# A nanobody at the tail of an AMP-binding enzyme

A methionine sits one residue from the end of the target, an AMP-binding enzyme from Actinomycetes whose sequence here may cover only one domain. It lies in a short tail that follows a glutamate-rich helix, with a strand nearby. Every structure and binding outcome described here came from computational prediction, and none was measured.

Target sequence: MYPAEVEKAILADPDILECAVIGVPDYRWGEVGRAVLVPRPGADVGPEKVLASLADRLARYKIPKSAVLAAEIPRNAAGKILKTRLREEYGMP

Starting nanobody: QVQLQESGGGLVQPGGSLRLSCAASGSSISLYNMGWYRQPPGKQREWVATIHRLGALNYADSVKGRFAISRDNAKNTVYLQMNDLKPEDTAVYYCNAYRLGRSSWGQGTQVTVSS

The predicted pose of the binder on its target:
Amino acid sequence: MYPAEVEKAILADPDILECAVIGVPDYRWGEVGRAVLVPRPGADVGPEKVLASLADRLARYKIPKSAVLAAEIPRNAAGKILKTRLREEYGMP
Amino acid sequence: QVQLQESGGGLVQPGGSLRLSCAASGSSISLYNMGWYRQPPGKQREWVATIHRLGALNYADSVKGRFAISRDNAKNTVYLQMNDLKPEDTAVYYCNAYRLGRSSWGQGTQVTVSS
Repeated sequence: MYPAEVEKAILADPDILECAVIGVPDYRWGEVGRAVLVPRPGADVGPEKVLASLADRLARYKIPKSAVLAAEIPRNAAGKILKTRLREEYGMP
Repeated sequence: QVQLQESGGGLVQPGGSLRLSCAASGSSISLYNMGWYRQPPGKQREWVATIHRLGALNYADSVKGRFAISRDNAKNTVYLQMNDLKPEDTAVYYCNAYRLGRSSWGQGTQVTVSS
């Protein structure tokens, strides 16, 4: 997985307020990436369209296998993304 | 621990509609991300739709615009309204409740779309 590179590429989209890439279990690959996307207010974000847009900027094997919309991304008091909490919330199969 | 029971499956002609229900017991669905999955004949289970515990909706592209997930917390029940059904929607449909990294599954309800 390549979370930082993928997150940077996703954030180039002006409709995305914030994002995080988490690893989720996959029976075929063991672990695959999932992009958790927070749209800007009023933006109409299609998760699959966001993933498709990465094909022009990232090698195919780096692109997350799924994406979901979220209202927020949890952070600690220092501003660090709480990826364990994010997996607990958005790690559904 | 939450227990889930799906219902509402059946045989329907292409273009038809069905509404699936997932009745939960043992815990409130308000604590969970609730979802629908399906397993087509001879294929692996695939994700269909999720309603986040705070209300956000996500759909697989193959069903977007045709299916709607919803919930009624007072009835402790999640629904999947399926419209404009196609033969490729034929599958066993499973309800899932996800919380704190753990899933609970129902037993499934068969949906068959055939002329």

Residues are numbered sequentially along each chain, without an antibody numbering scheme. In the starting model, the nanobody's T50 lay against that methionine, M92, and its Y37 and W105 against target P93. Its H52, R53 and Y98 met the end of the target helix, R87 to Y90, while its N58 held the strand at V68 and L69. Each round mutated the best design so far and was judged against it.

## The strand and the tail

Round 1 combined N58I, Y98N and S103M. N58 had hydrogen-bonded to the backbone of target L69, Y98 had bonded to that of R87 and covered E88, E89, G91 and M92, and S103 had grazed P93. Predicted binding fell sharply. No reliable pose emerged, perhaps because the strand and the tail each lost a contact at once.

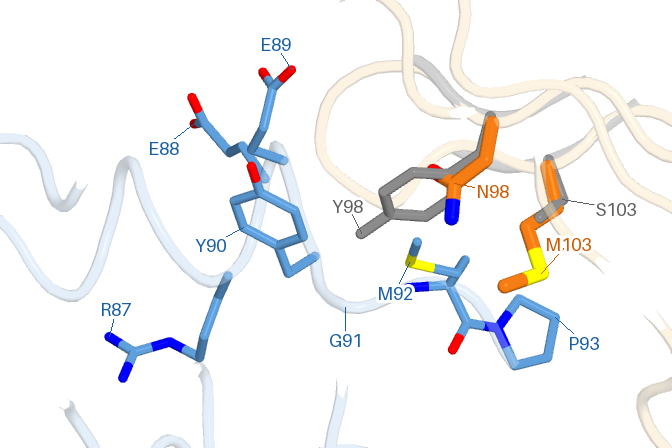
Y98N and S103M overlaid on the earlier pose beside target R87 to P93, with old side chains gray, new ones orange and target residues blue. Each close-up shows one of several predicted models, with close polar atoms joined by dashes; some don't hold up in repeat predictions, and the text doesn't count them.

Round 2 tested A56I, at a CDR2 alanine that only brushed target L69. By the model's reckoning, the variant was a stronger binder, and it became the best design so far. Isoleucine rested against target L69, A70 and A71, probably burying nonpolar surface that alanine was too short to reach.

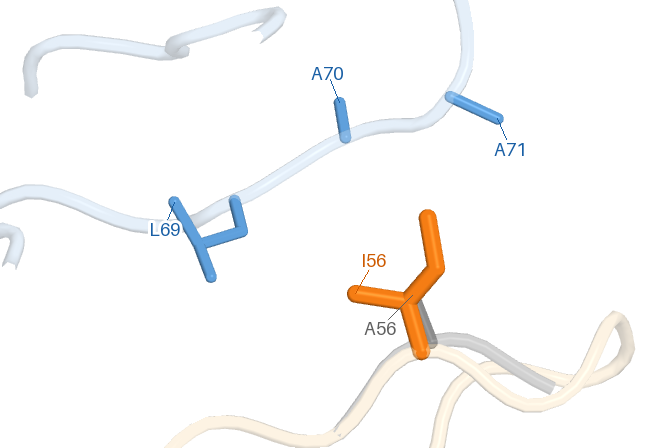
A56I beside target L69, A70 and A71.

## The end of the helix

Round 3 brought L31E, H52Y and L100G. H52 had contacted and hydrogen-bonded to target E89 and Y90, L100 had skimmed E88, and L31 had no lasting partner. This nanobody was predicted to bind much more weakly. The model could not place it with confidence. Tyrosine may have fitted the histidine's site poorly, though the other mutations could also have contributed.

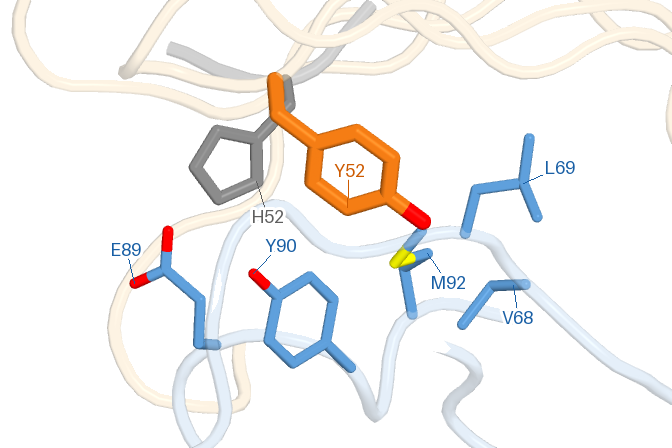
H52Y with target V68, L69, E89, Y90 and M92.

Round 4 made Y98D alone, replacing the ring that spanned the target's helix end and M92. The mutation weakened predicted affinity. The nanobody took a different pose, with D98 against target L17 and near the like charge of E18. Aspartate has little surface to offer, and target E88 and E89 probably repelled it from the original site.

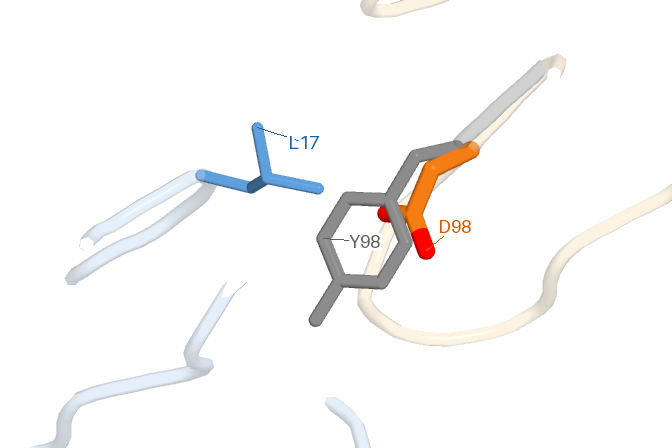
Y98D near target L17, with the old binder overlaid on the new pose.

Round 5 joined S28I, I56A and L100G. S28 had no regular contact, I56 had covered target L69 to A71, and L100 had grazed E88. With the best design so far as the baseline, computed affinity dropped. I28 found no partner, G100 still grazed target E88, and A56 no longer reached the strand. Undoing round 2 was the simplest explanation.

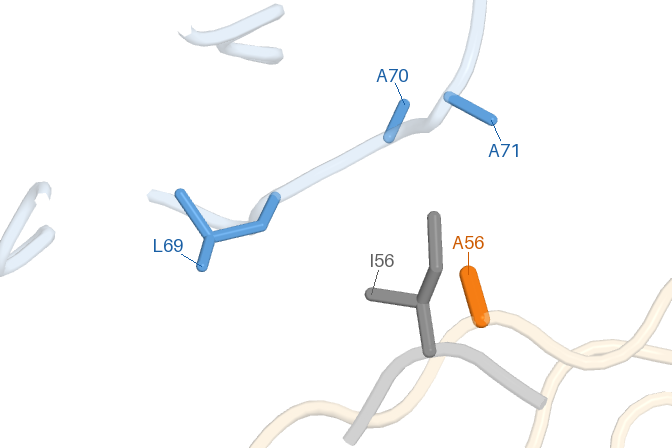
I56A beside target L69, A70 and A71.

Round 6 introduced R53Q, R99Y and S103T. R53 had formed a salt bridge with target E89, while R99 and S103 had lightly touched E88 and P93. Modelled binding went steeply downward, and no dependable pose remained. Removing two positive charges facing an acidic helix was a plausible cause.

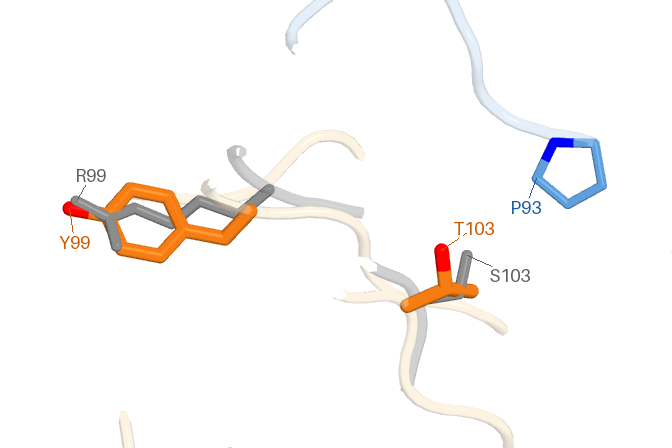
R99Y and S103T near target P93, overlaid on the earlier pose.

Round 7 combined L54V, Y98W and L100N. L54 had no stable contact, Y98 had lain across the target's helix end and tail, and L100 had skimmed E88. The model rated this variant a stronger binder, and all three mutations were carried forward. W98 hydrogen-bonded to the backbone of target E88 and E89 and covered E88, G91, M92 and now P93. V54 brushed target A71 and N100 brushed E88, while H52 stopped packing against E89. Tryptophan's broader ring and NH donor plausibly helped, although this round did not isolate them.

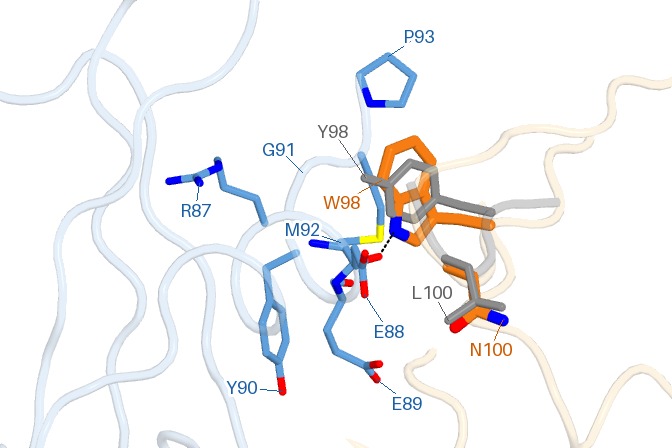
Y98W and L100N along target R87 to P93.

Round 8 tested G101D, at a CDR3 glycine whose backbone hydrogen-bonded to that of target E88. The variant was expected to bind more weakly. D101 merely grazed target R87 and E88, the backbone bond disappeared, and W98 lost its bond to target E89. Glycine's flexibility may have allowed a close approach that a negatively charged side chain spoiled.

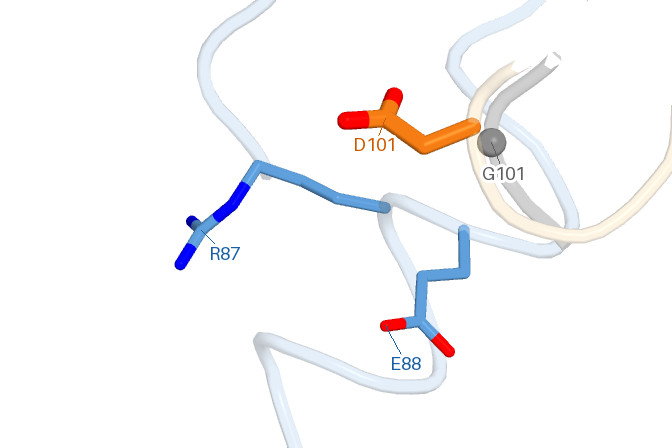
G101D beside target R87 and E88.

## CDR2 and CDR3 across the site

Round 9 made R53Y, N58L and W98F. The old residues had supplied the salt bridge to target E89, the bond to L69 and the ring over the tail. Predicted affinity was greatly weakened. The nanobody moved, putting Y53 against target R75, L58 against A12 and P14, and F98 against L17, E18, V38 and P41. With three polar interactions removed, the original site presumably no longer held it.

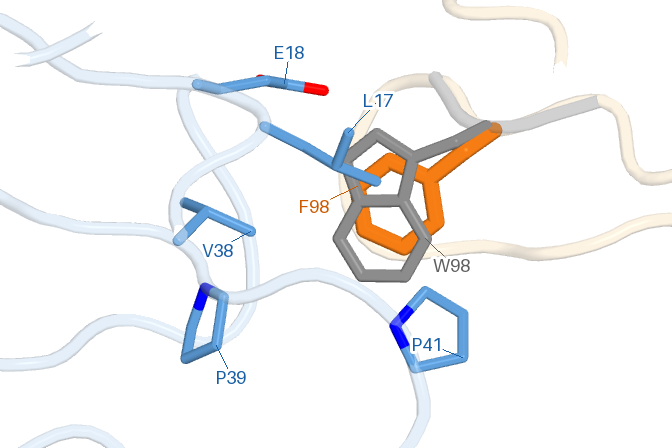
W98F among target L17, E18, V38, P39 and P41, with the old binder overlaid on the new pose.

Round 10 applied R53P, I56R and W98D to residues that had met the target's E89, strand and tail, respectively. Against the best design so far, computed affinity was far lower. No trustworthy pose was found. Two nonpolar contacts had been exchanged for charges, and proline may also have distorted CDR2.

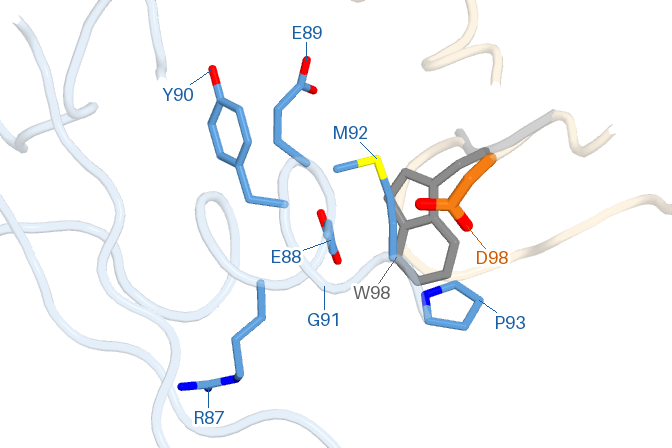
W98D overlaid on the earlier pose along target R87 to P93.

Round 11 combined N58F, W98R and G101R. N58 had bonded to target L69, W98 to E88 and E89, and G101 to E88, all through the target's backbone. Predicted binding declined steeply, leaving no settled pose. Arginine might seem suited to an acidic helix, but any attraction apparently failed to make up for the disturbed fit.

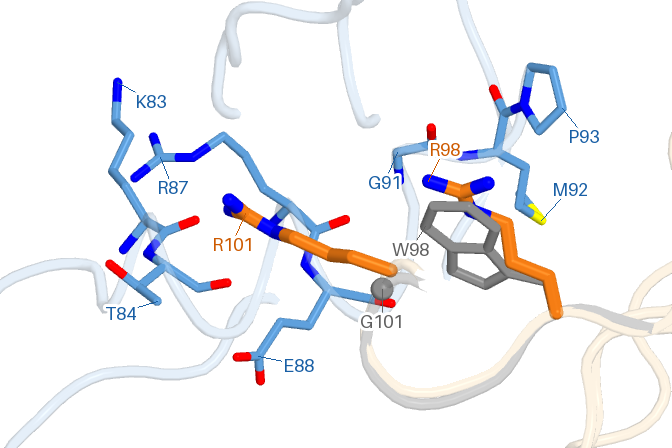
W98R and G101R overlaid on the earlier pose near target K83, T84, R87, E88 and G91 to P93.

Round 12 brought H52Y, W98Y and N100G. H52 had bonded to target E89 and Y90, W98 had covered the tail, and N100 had brushed E88. The model judged this a much weaker binder and gave no convincing pose. Tyrosine at 98 had been tolerated earlier, so suspicion fell on the pairing shared with round 3, tyrosine at 52 and glycine at 100.

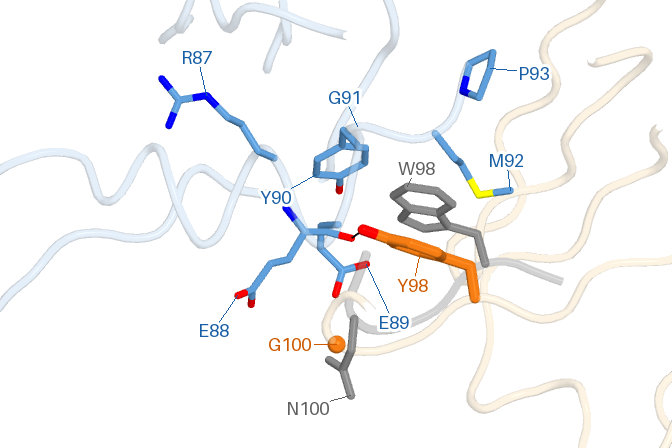
W98Y and N100G along target R87 to P93.

Round 13 made R53H, I56H and W98N, replacing the partner of target E89, the contact with L69 to A71 and the ring over M92. This nanobody was predicted to bind far more weakly. Its placement was uncertain. Histidine is mostly uncharged and asparagine is small, so both charge pairing and buried surface probably suffered.

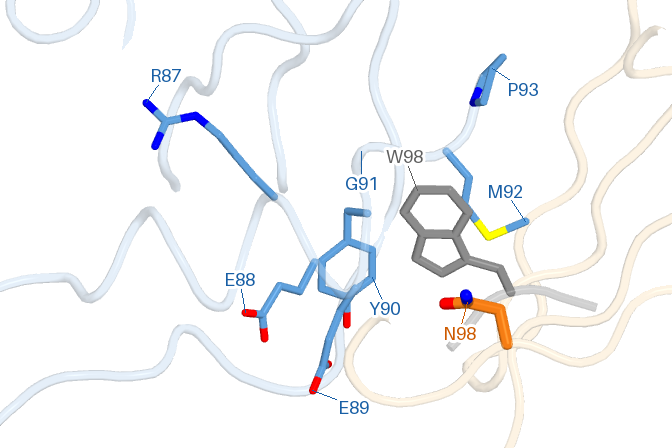
W98N along target R87 to P93.

Round 14 tested W98R alone, where tryptophan had covered target E88 and G91 to P93. The mutation severely weakened computed affinity. No reliable pose survived this single change, suggesting that the tail needed a broad aromatic face more than the neighboring glutamates needed a positive charge.

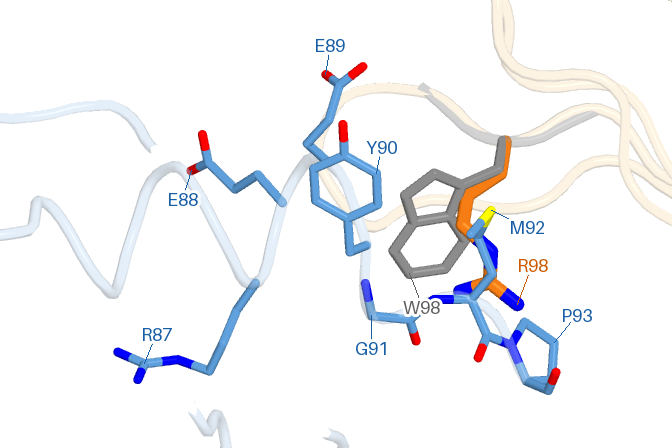
W98R overlaid on the earlier pose along target R87 to P93.

## The strand and the surface beside M92

Round 15 tested N58Y, at the asparagine that contacted target V68 and L69 and bonded to the L69 backbone. Relative to the best design so far, predicted affinity was much lower. Y58 still touched target V68 and bonded to L69, but the nanobody's I56 lost target A70 and A71, and its D61 lost its packing against E48. The bulky ring probably pushed this edge of the nanobody away.

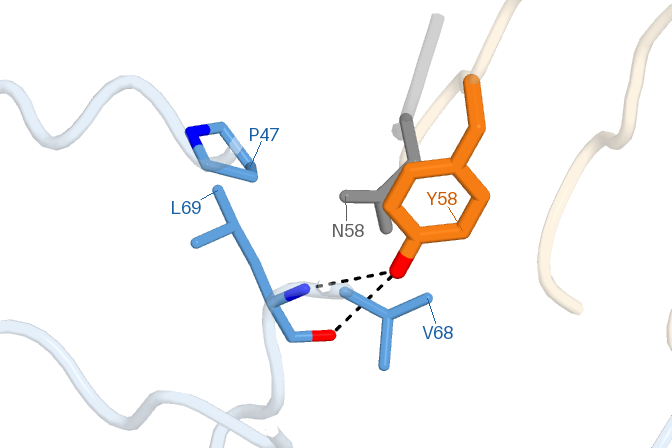
N58Y with target P47, V68 and L69.

Round 16 combined S28I, H52F and I56A. S28 had no steady partner, H52 had bonded to target E89 and Y90, and I56 had covered L69 to A71. Modelled binding went upward, and this became the best design so far. The pose shifted, with F52 nestled against target V68, Y90 and M92, A56 brushing L69 and Y90, and I28 still making no lasting contact. The nanobody's N33 gained bonds to the backbone of target E88 and G91, and its W47 reached M92. Lost were the R53 salt bridge, the W98 bond to target E88, and the packing of Q44 on target Y27.

The other two mutations had featured in the decline of round 5, so phenylalanine filling a hydrophobic patch was the likeliest source of the gain, though it was never tested alone.

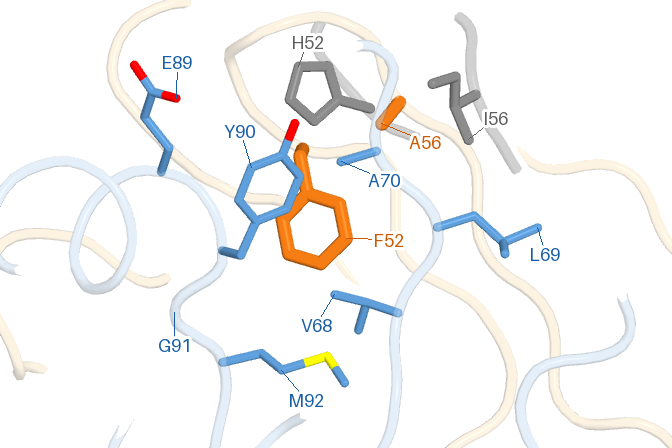
H52F and I56A among target V68 to A70 and E89 to M92.

## Around M92 and P93

Round 17 made F52M, N96Y and S103M. F52 had lain against target V68, Y90 and M92, N96 had rested on P93, and S103 had grazed it. By the model's estimate, the variant was a far weaker binder. It had no well-defined pose. Flexible methionine may have replaced the ring poorly, or two larger side chains may have crowded target P93.

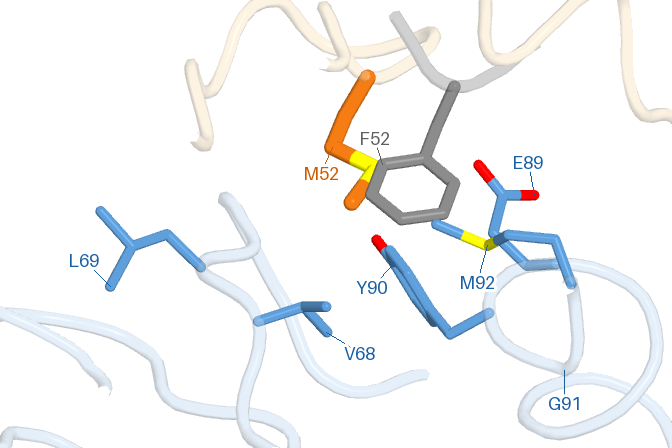
F52M with target V68, L69 and E89 to M92.

Round 18 tested W98Y alone, where tryptophan covered target E88 and G91 to P93. The variant was predicted to bind more weakly. Y98 kept the tail contacts but missed target E88, and the nanobody's N33 and N100 both lost hydrogen bonds to that residue. The larger ring probably held helix and tail together against the nanobody, supporting its suspected role in round 7.

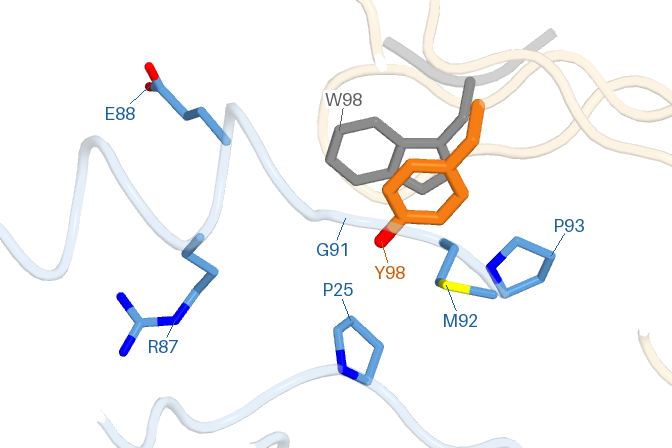
W98Y with target P25, R87, E88 and G91 to P93.

Round 19 combined N96E, W98F and S103N. N96 had rested on target P93, W98 had spanned E88 and the tail, and S103 had skimmed P93. Computed affinity weakened greatly, and the model offered no credible pose. A smaller ring and an added negative charge near the target's acidic end may both have mattered.

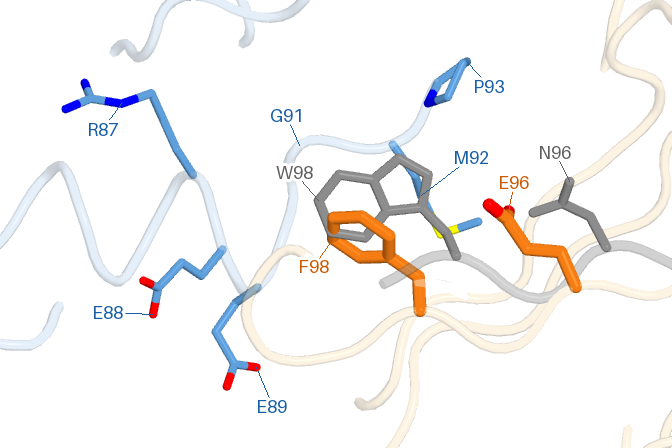
W98F and N96E with target R87 to E89 and G91 to P93.

## The whole interface

The best design overall came from round 16 and carried S28I, H52F, L54V, Y98W and L100N, with position 56 back at alanine. It was predicted to bind far better than the starting nanobody, with a confidently modelled interface.

Final nanobody: QVQLQESGGGLVQPGGSLRLSCAASGSIISLYNMGWYRQPPGKQREWVATIFRVGALNYADSVKGRFAISRDNAKNTVYLQMNDLKPEDTAVYYCNAWRNGRSSWGQGTQVTVSS

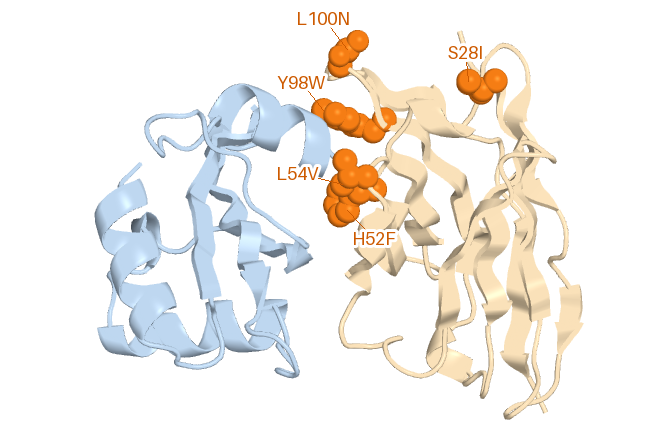
The final complex, with the target pale blue, the binder pale orange and side chains that differ from the start shown as orange spheres.

The predictions favored enclosing the target's tail in aromatic and nonpolar surface. The nanobody's W47, T50, F52 and W98 surrounded target M92, while its Y37, N96, W98 and W105 met P93. Position 98 gave the clearest lesson: tryptophan did best, tyrosine was weaker, and aspartate and arginine each lost the original pose. At 52, phenylalanine suited target V68, Y90 and M92, whereas both variants carrying tyrosine fared badly, albeit alongside other mutations.

Around that core, the models favored small residues making hydrogen bonds. The nanobody's N33 bonded to the backbone of target E88, E89 and G91, and its N58 to that of L69. Its N100 reached target E88 through its own backbone, and glycine beat aspartate at 101. Isoleucine at 56 helped in the earlier pose, but the best design did without it, as it did without the R53 salt bridge.

On these predictions, a binder for this site should keep broad rings at 52 and 98 and compact hydrogen-bonding side chains at 33 and 58, while avoiding bulk at 58, either charge at 98 and an acidic residue at 101.